A binder for this site on a bacterial aminoglycoside phosphotransferase domain-containing protein faces a mixed surface. Aromatic and aliphatic side chains lie beside charged residues and exposed backbone, so the problem is to cover the nonpolar groups without leaving the polar ones short of hydrogen-bond partners.

Target sequence: MTFACGYLPFARAVEAVLAEAGVSVERSEWELHAGGSAHIVVNAGHMMSVRIAKNPMSGENVRRRTRALSRLPEFDFAVPRPLTPVIQDGRYTAVGMTWIPGAPRDPGPVDPAQLHRVLEQIRHADASAAEPWLDRPGQHWGGHRRRHVLLEQVLPRLLPRNRDRALHAIQDLVALENVTPRLVHGDLMGSNMLWQGDHLVGVIDWDHACLSDPAYDVASLGLWFGWPSVRAATDEECFERARLHARIFPLQAVAYALHHELDTAQVRQAVEKADAWYETRAVAVA

Starting sequence of the 89-residue minibinder: MSRAKAIIPASIVDKLYEKFKEKYPGRKVSREDIREFLHLNRSLLRRQGVLTSSEGDPDPNLSPEEAREEADEAVINLLVDRFEDLLKE

Predicted complex (target, then binder):
């Protein structure tokens, strides 16, 4: 018996995953991953990353996304791969993943060649084997209804003076036609990119991976590493679409808060950040 | 290169405990629970420069300019909420 109080209720699940993998890591060598609030991620002594869902809905997502990860092709950077079957321990659903070394970089400029390589590797990947298990585009904030959510639920919450700019951003994005879907990471923020020196060695947290517009990932990189770096890393047409996607991210954050039924204060905070975004852009553009 | 073991100072444990108790008074947790949780987050604390040797001296792997007596308030507040998130169902 290794857990008698409530402060680490997931510890048995981690131990079960380590045992399944045949990996021995003392509990003193465990460390929580600093990211993600939707689930628990334990670095087990740099031997394994253990992913744990706390409830049945999150557990179903862990099972599906683990299948997707196991079916993605190889990349020239490391991607988490399952090392164990998915294990159920009470309410916890857990799986062991390959540990990926490196560290994120702070926001700011980076060598465009590295960004070009990651973007090309992802969008040209043969995702056909993974496709049945991937998320639908925007599943975590509205899915096939995401445009309705933006127009009917998010827009009315903004300050009246920001609604026209937000509406135009939505309309510009909706007007895009005939974009061929490709694999996108769906959360390609700098915190999910792991570096050793100036070399990108890994990309983590593929939960939102889907078949969609590759410009979505370009937008994420643009916001983190700066638009000059990312412009040099992609073609002009893709870059122009990325600018449209980036204008939606503040609205998407509100939609996320609504979709996950966050409390009133958290929704209001997301709305306040979206309003601030559009007010800042209005001043700069004007 | 061999590194001396680093320890989470009692002052950090006490600070997190008091802030957690203030924000989440319905939760029954001990300082030992807090210490174990802080150990799980030791890389964050190491980056804050607040870890010490077993004798309580500054971490020998830090320069004097990197060593700090207190973590950023924002980091402490993040850890308070992260601990609650681990405990709640």
């Amino acid at each position: 018996m290794t857990f008698a109080c409530g402060y680490l209720p997931f510890a048995r699940a981690v131990e079960a995953v380590l045992a399944e993998a045949g990996v021995s890591v003392e509990r003193s060598e465990w460390e929580l991953h600093a990211g993600g609030s939707a689930h628990i991620v334990v670095n087990a002594g740099h031997m394994m990353s253990v992913r744990i869902a706390k409830n049945p809905m999150s557990g179903e997502n862990v099972r599906r996304r683990t299948r997707a990860l196991s079916r993605l092709p190889e990349f020239d950077f490391a991607v988490p791969r399952p090392l164990t079957p998915v294990i159920q321990d009470g309410r916890y659903t857990a799986v062991g993943m390959t540990w990926i070394p490196g560290a994120p970089r702070d926001p700011g400029p980076v060598d465009p060649a590295q960004l070009h390589r990651v973007l090309e590797q992802i969008r040209h990947a043969d995702a056909s084997a993974a496709e049945p298990w991937l998320d639908r585009p925007g599943q975590h904030w509205g899915g096939h209804r995401r445009r309705h959510v933006l127009l009917e639920q998010v827009l009315p919450r903004l300050l009246p003076r920001n609604r026209d700019r937000a509406l135009h951003a939505i309309q510009d994005l909706v007007a895009l036609e005939n974009v061929t879907p490709r694999l996108v990471h769906g959360d390609l923020m700098g915190s999910n990119m792991l570096w050793q020196g100036d070399h990108l060695v890994g990309v983590i947290d593929w939960d939102h991976a889907c078949l969609s517009d590759p410009a979505y990932d370009v937008a994420s990189l643009g916001l983190w590493f700066g638009w000059p770096s990312v412009r040099a890393a992609t073609d002009e047409e893709c870059f122009e679409r990325a600018r449209l996607h980036a204008r939606i991210f503040p609205l998407q954050a509100v939609a996320y808060a609504l979709h996950h039924e966050l409390d009133t204060a958290q929704v209001r905070q997301a709305v306040e950040k979206a309003d601030a975004w559009y007010e800042t852009r209005a001043v700069a553009v004007a | 290169m061999s590194r001396a073991k680093a320890i989470i100072p009692a002052s950090i444990v006490d600070k997190l405990y008091e802030k957690f108790k203030e924000k989440y008074p319905g939760r029954k947790v001990s300082r030992e629970d807090i210490r174990e949780f802080l150990h799980l987050n030791r890389s964050l604390l190491r980056r804050q420069g607040v870890l010490t040797s077993s004798e309580g001296d500054p971490d020998p792997n830090l320069s004097p300019e990197e060593a700090r007596e207190e973590a950023d308030e924002a980091v402490i507040n993040l850890l308070v909420d992260r601990f609650e998130d681990l405990l709640k169902e």

All structures and effects on binding are computed with a model, not measured. The binder meets the target with its second and third helices. Each design alters the parent sequence, meaning the best binder found up to that point.

The first design makes the change Leu40→Phe in helix 2. This leucine rests against the target's Leu8, Trp30 and Leu32, and its backbone hydrogen-bonds to that of Leu32. The modelled interaction gets weaker, and the change is dropped. No reliable binding geometry emerges, but a rigid aromatic ring may fit poorly in the space leucine occupies.

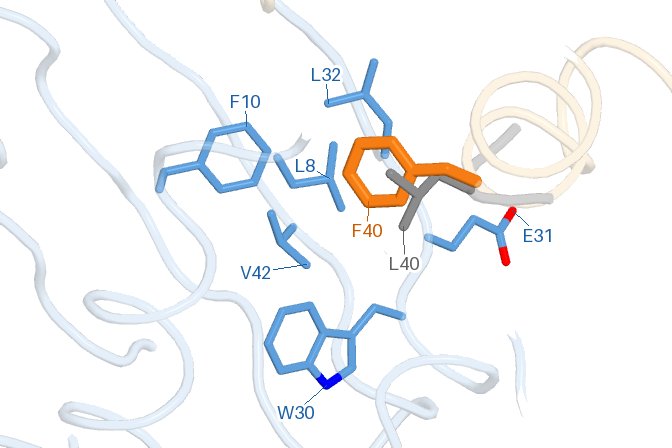
Leu40→Phe beside target Leu8, Phe10, Trp30, Glu31, Leu32 and Val42, with the old side chain in gray, the new one in orange and target residues in blue. The close-ups each come from a single predicted structure, whose polar contacts are dashed; the description keeps to bonds found in a majority of the models.

Leu40→Arg replaces the same leucine, among the same nonpolar neighbors, with a long cationic side chain. This is computed to be unfavorable, so leucine stays. The binder's placement is uncertain; the cost of burying a charge is a plausible cause.

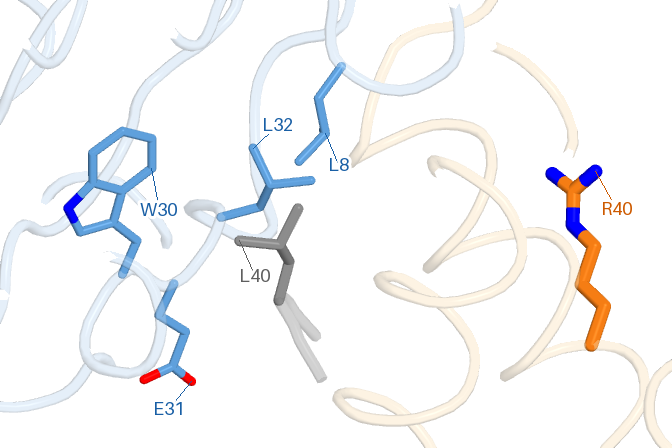
Leu40→Arg, overlaid on the parent's pose, with target Leu8, Trp30, Glu31 and Leu32.

In helix 3, Leu86→Tyr alters a residue that lies against the target's Phe10 and Ile40. The modelled interaction becomes much weaker, and the parent sequence stands. The complex is too uncertain to assign contacts, though tyrosine's bulk and hydroxyl probably suit this hydrophobic patch poorly.

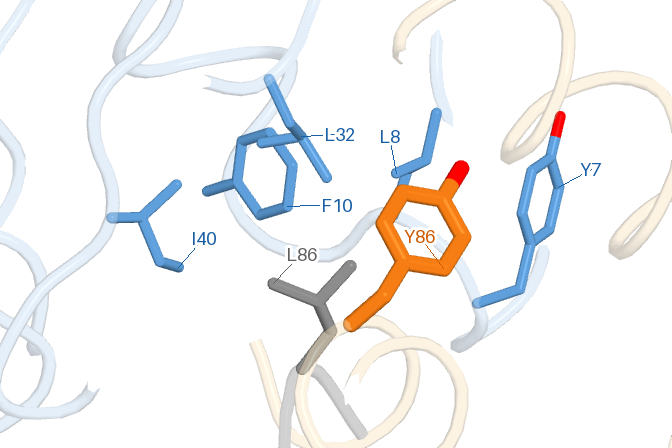
Leu86→Tyr, overlaid on the parent's pose, with target Tyr7, Leu8, Phe10, Leu32 and Ile40.

Leu86→Asn offers target Phe10 and Ile40 a small amide in place of the leucine. The change is computed to be strongly unfavorable and is discarded, again with no dependable model of the complex. Asparagine branches much as leucine does, which suggests that this position needs nonpolar character as well as shape.

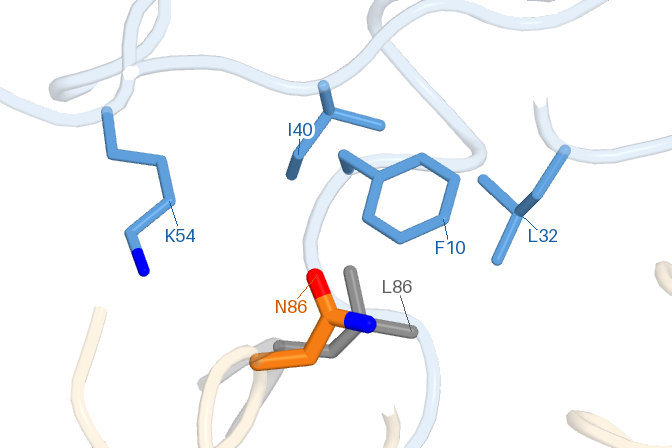
Leu86→Asn, overlaid on the parent's pose, with target Phe10, Leu32, Ile40 and Lys54.

The next design combines Asp33→Glu and His39→Trp in helix 2. The aspartate touches target Tyr7, while the histidine lies against target Ser28 and hydrogen-bonds to its backbone. The modelled interaction gets stronger, and both changes enter the parent sequence. Glu33 still touches Tyr7, and Trp39 keeps the hydrogen bond while reaching target Phe3. Elsewhere, binder Asp85 gains a salt bridge to target Lys54, and binder Leu40 leaves target Leu8. The indole may help by pairing an NH donor with a larger nonpolar face, but neither change can be credited alone.

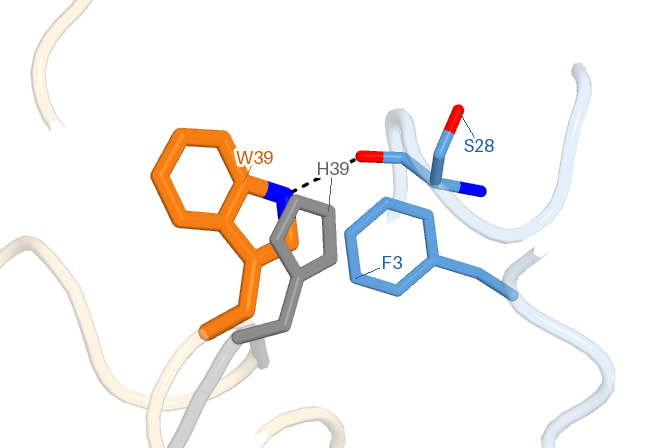
His39→Trp with target Phe3 and Ser28.

Asp72→Glu lengthens a helix 3 side chain that has no persistent contact with the target. It is computed to be favorable and is carried forward. Glu72 also stays out of the interface, although binder Phe83 now touches target Leu8. The contacts offer no direct explanation; glutamate's greater helix propensity is one possibility.

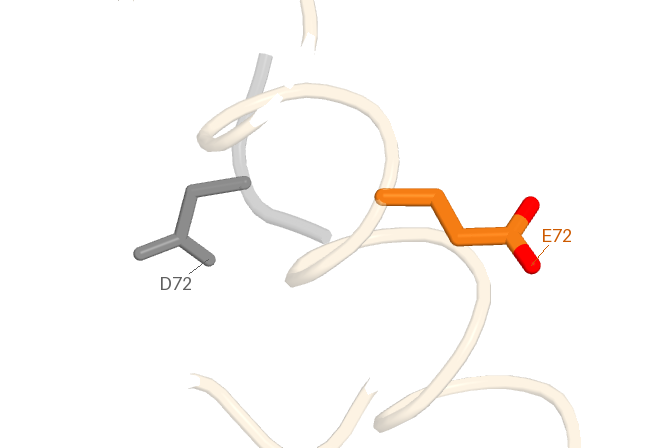
Asp72→Glu, with the previous binder overlaid on the new pose and no target residue near enough to draw.

Asp85→Glu makes the same extension near the end of helix 3, where the current parent's aspartate hydrogen-bonds through its backbone to target Lys54. The modelled interaction is essentially unchanged, and aspartate is retained. Glu85 keeps that bond and forms a salt bridge with the lysine. Target Glu31 meanwhile gains a salt bridge to binder Arg42 but loses its bond to the backbone of binder Ser43. Either acid appears adequate here.

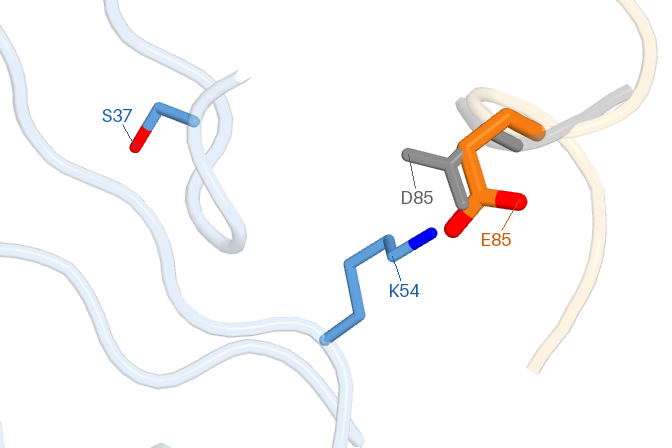
Asp85→Glu with target Ser37 and Lys54.

Glu36→Asn shortens and neutralizes a helix 2 residue that hydrogen-bonds to the backbone of target Tyr7 and Leu8 and leans on Leu8. The change is computed to be unfavorable and is not kept. Asn36 only grazes target Phe3, Ala4 and Tyr7. The binder shifts, gaining backbone hydrogen bonds from its tail to target Arg91 but giving up other contacts with Tyr7 and Leu8. Asparagine may be too short to hold this target loop.

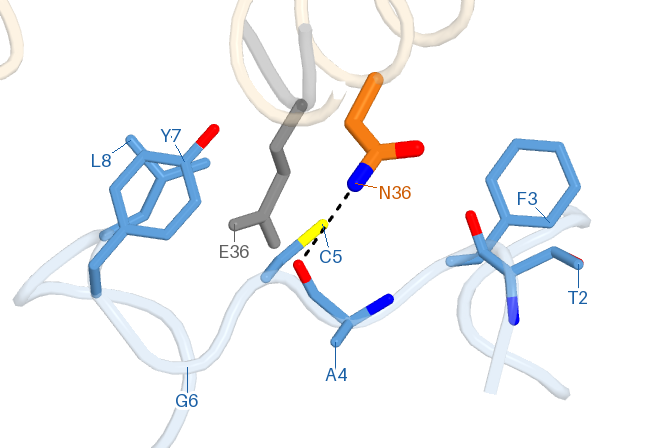
Glu36→Asn with the target segment from Thr2 to Leu8.

Trp39→Tyr and Leu87→Phe are made together. The tryptophan contacts target Ser28 and bonds to its backbone; the leucine, in helix 3, touches target Pro9 and bonds through its own backbone to target Arg91. The computed effect is about neutral, so the parent sequence stands. In a shifted pose, Tyr39 preserves the Ser28 contacts and Phe87 meets target Phe3 and Pro9. Target Leu8 gains contact with binder Leu40 but loses it with binder Glu33 and Glu36. Gains and losses may cancel, and the separate effects are unknown.

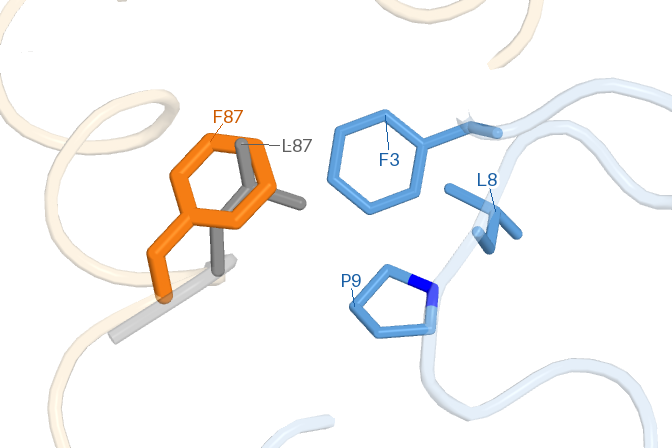
Leu87→Phe with target Phe3, Leu8 and Pro9.

Leu86→Arg introduces a charge where the leucine now nestles among target Phe10, Leu32 and Ile40. The modelled interaction weakens sharply, and the design is set aside. No trustworthy pose is obtained. Taken with tyrosine and asparagine, the result suggests that this patch disfavors polar groups across a range of sizes.

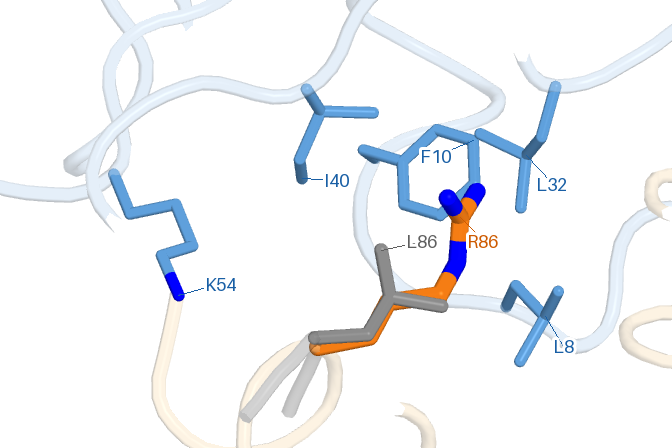
Leu86→Arg, overlaid on the parent's pose, with target Leu8, Phe10, Leu32, Ile40 and Lys54.

Glu33→Lys reverses the charge of a helix 2 residue lying against target Tyr7 and Leu8. This is computed to be highly unfavorable, and glutamate remains. Lys33 touches only Tyr7, binder Phe83 parts from target Leu8, and binder Leu87 loses its backbone bond to target Arg91. An electrostatic preference for an acid is possible, but with no charged target partner in contact, the size of the effect is unexplained.

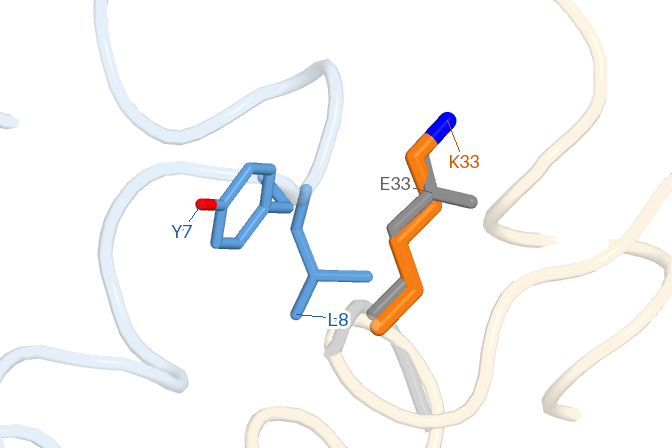
Glu33→Lys with target Tyr7 and Leu8.

Another design pairs Leu40→Val with Arg42→His in helix 2. The leucine contacts target Phe10, Trp30 and Leu32 and shares a backbone hydrogen bond with Leu32, while the arginine bonds to the backbone of Trp30. A much weaker modelled interaction results, and neither change is kept. The binder cannot be placed reliably. Both shorter side chains may fail to reach their partners, though their contributions cannot be separated.

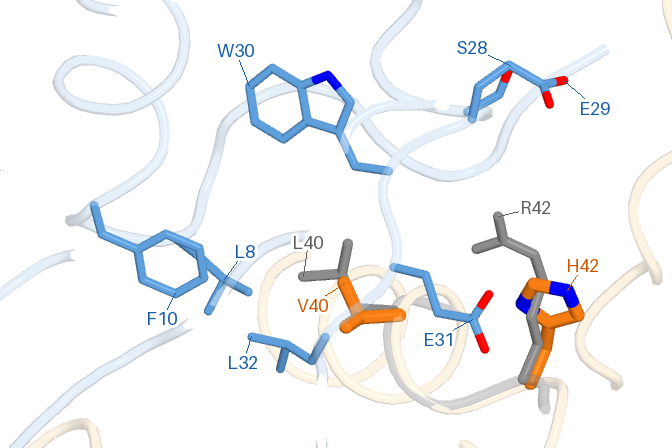
Leu40→Val and Arg42→His, overlaid on the parent's pose, with target Leu8, Phe10 and Ser28 through Leu32.

Leu87→Thr puts a smaller, hydroxyl-bearing residue in place of the leucine that touches target Pro9 and bonds through its backbone to target Arg91. The modelled interaction strengthens, making this the new parent sequence. The binder repositions, and Thr87 lies against target Tyr7. That tyrosine gains hydrogen bonds with binder Glu36 and the backbone of binder Phe37, and Glu36 also meets target Phe3, while some contacts with target Leu8 are lost. The smaller side chain may let the binder settle better around Tyr7.

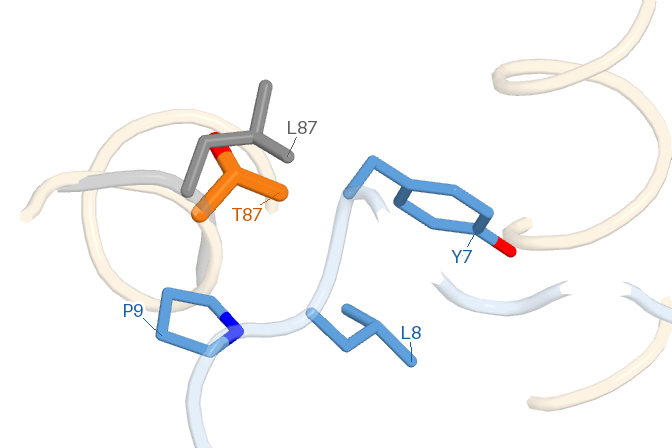
Leu87→Thr, with the previous binder overlaid on the new pose, beside target Tyr7, Leu8 and Pro9.

Glu36→Ile and Asp85→Leu together exchange acids for hydrocarbon side chains. The glutamate touches target Phe3 and Tyr7 and hydrogen-bonds to Tyr7; the aspartate forms a salt bridge with target Lys54. The pair is computed to be strongly unfavorable and is discarded. Ile36 keeps the packing without the hydrogen bond, Leu85 scarcely reaches Lys54, and binder Phe37 and Leu40 lose some packing. The missing polar interactions are a likely cause, but either change could dominate.

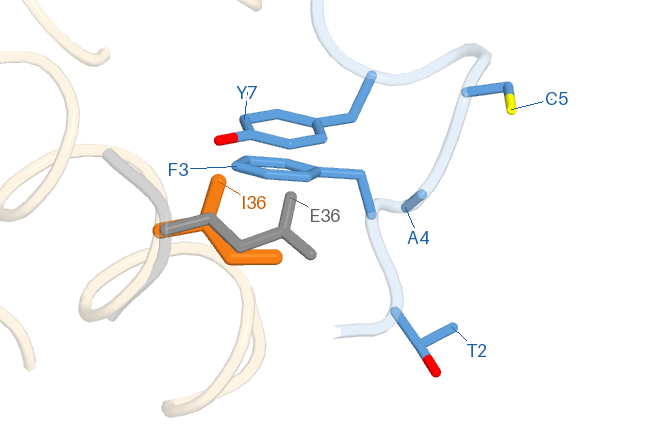
Glu36→Ile with target Thr2, Phe3, Ala4, Cys5 and Tyr7.

Glu33→Gln is combined with Leu40→Asp. The glutamate touches target Tyr7, and the leucine sits against target Phe3, Trp30 and Leu32, with its backbone bonded to that of Leu32. The modelled interaction gets far weaker, leaving the parent sequence in place. No credible arrangement of the complex is found. A carboxylate among nonpolar groups is the likelier cause, given the other changes at position 40, although losing the acid at position 33 may contribute.

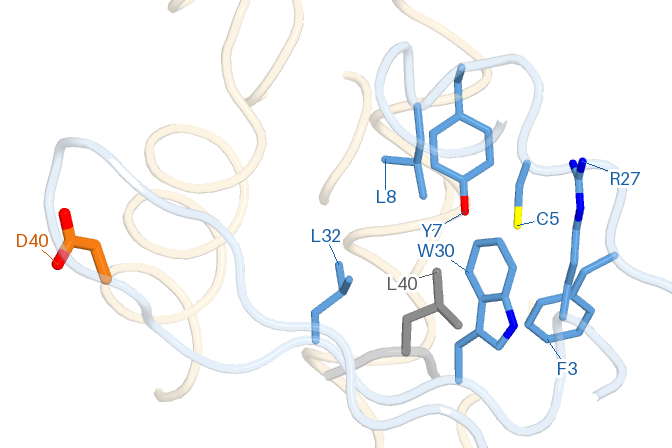
Leu40→Asp, overlaid on the parent's pose, with target residues including Phe3, Tyr7, Leu8, Trp30 and Leu32.

Leu45→Gly removes a helix 2 side chain that makes no lasting contact with the target. The change is computed to be unfavorable and is not adopted. Gly45 likewise has no steady partner, and contacts gained elsewhere, including a salt bridge between binder Arg3 and target Glu29, do not explain the result. Glycine may destabilize the helix that carries much of the interface.

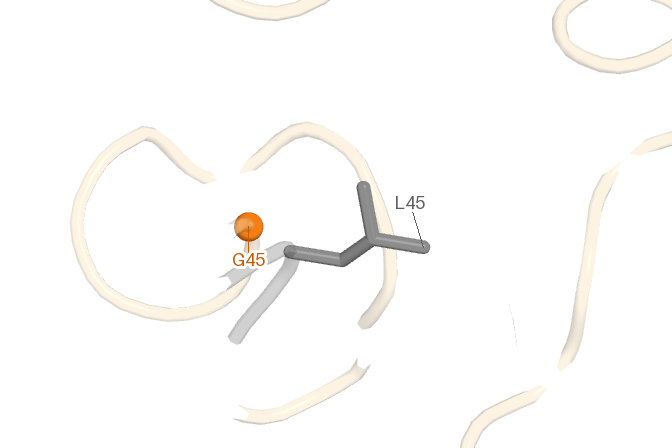
Leu45→Gly, with no target residue near enough to draw.

The best design overall carries Asp33→Glu, His39→Trp, Asp72→Glu and Leu87→Thr. Its modelled interaction is much stronger than that of the starting design, and its interface is predicted with confidence.

Final sequence: MSRAKAIIPASIVDKLYEKFKEKYPGRKVSREEIREFLWLNRSLLRRQGVLTSSEGDPDPNLSPEEAREEAEEAVINLLVDRFEDLTKE

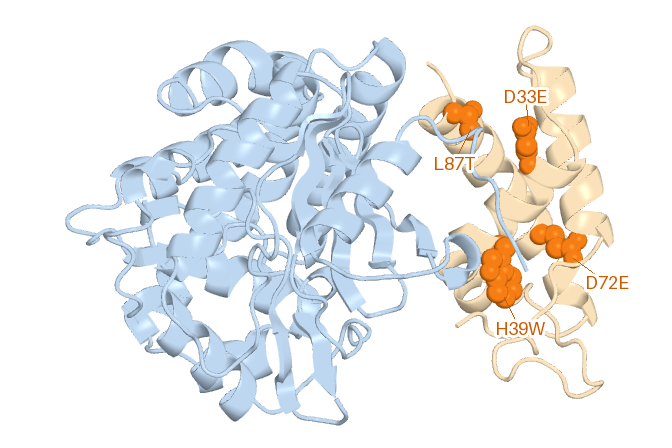
The whole final complex, with the target in pale blue, the binder in pale orange and side chains that differ from the start as orange spheres.

The predictions favor a binder with leucine at position 40, against target Phe3, Trp30 and Leu32, and at position 86, against target Phe10 and Ile40. Polar or charged replacements are best avoided at both, as is phenylalanine at 40. Along the neighboring stretch of target, the favored design hydrogen-bonds to the backbone of Ser28, Trp30 and Leu32 through an aromatic donor at binder position 39, Arg42 and the Leu40 backbone, respectively. Binder Arg42 and Ser43 also engage target Glu31.

Around target Tyr7, the predictions favor glutamate over lysine at binder position 33, a long hydrogen-bonding glutamate at 36 and the small threonine at 87, with binder Phe37 and Phe83 supplying aromatic packing. Either acid serves at position 85, opposite target Lys54, whereas making 36 and 85 nonpolar together is disfavored. Away from the interface, they prefer residues that generally support a helix: glutamate over aspartate at 72, and leucine over glycine at 45.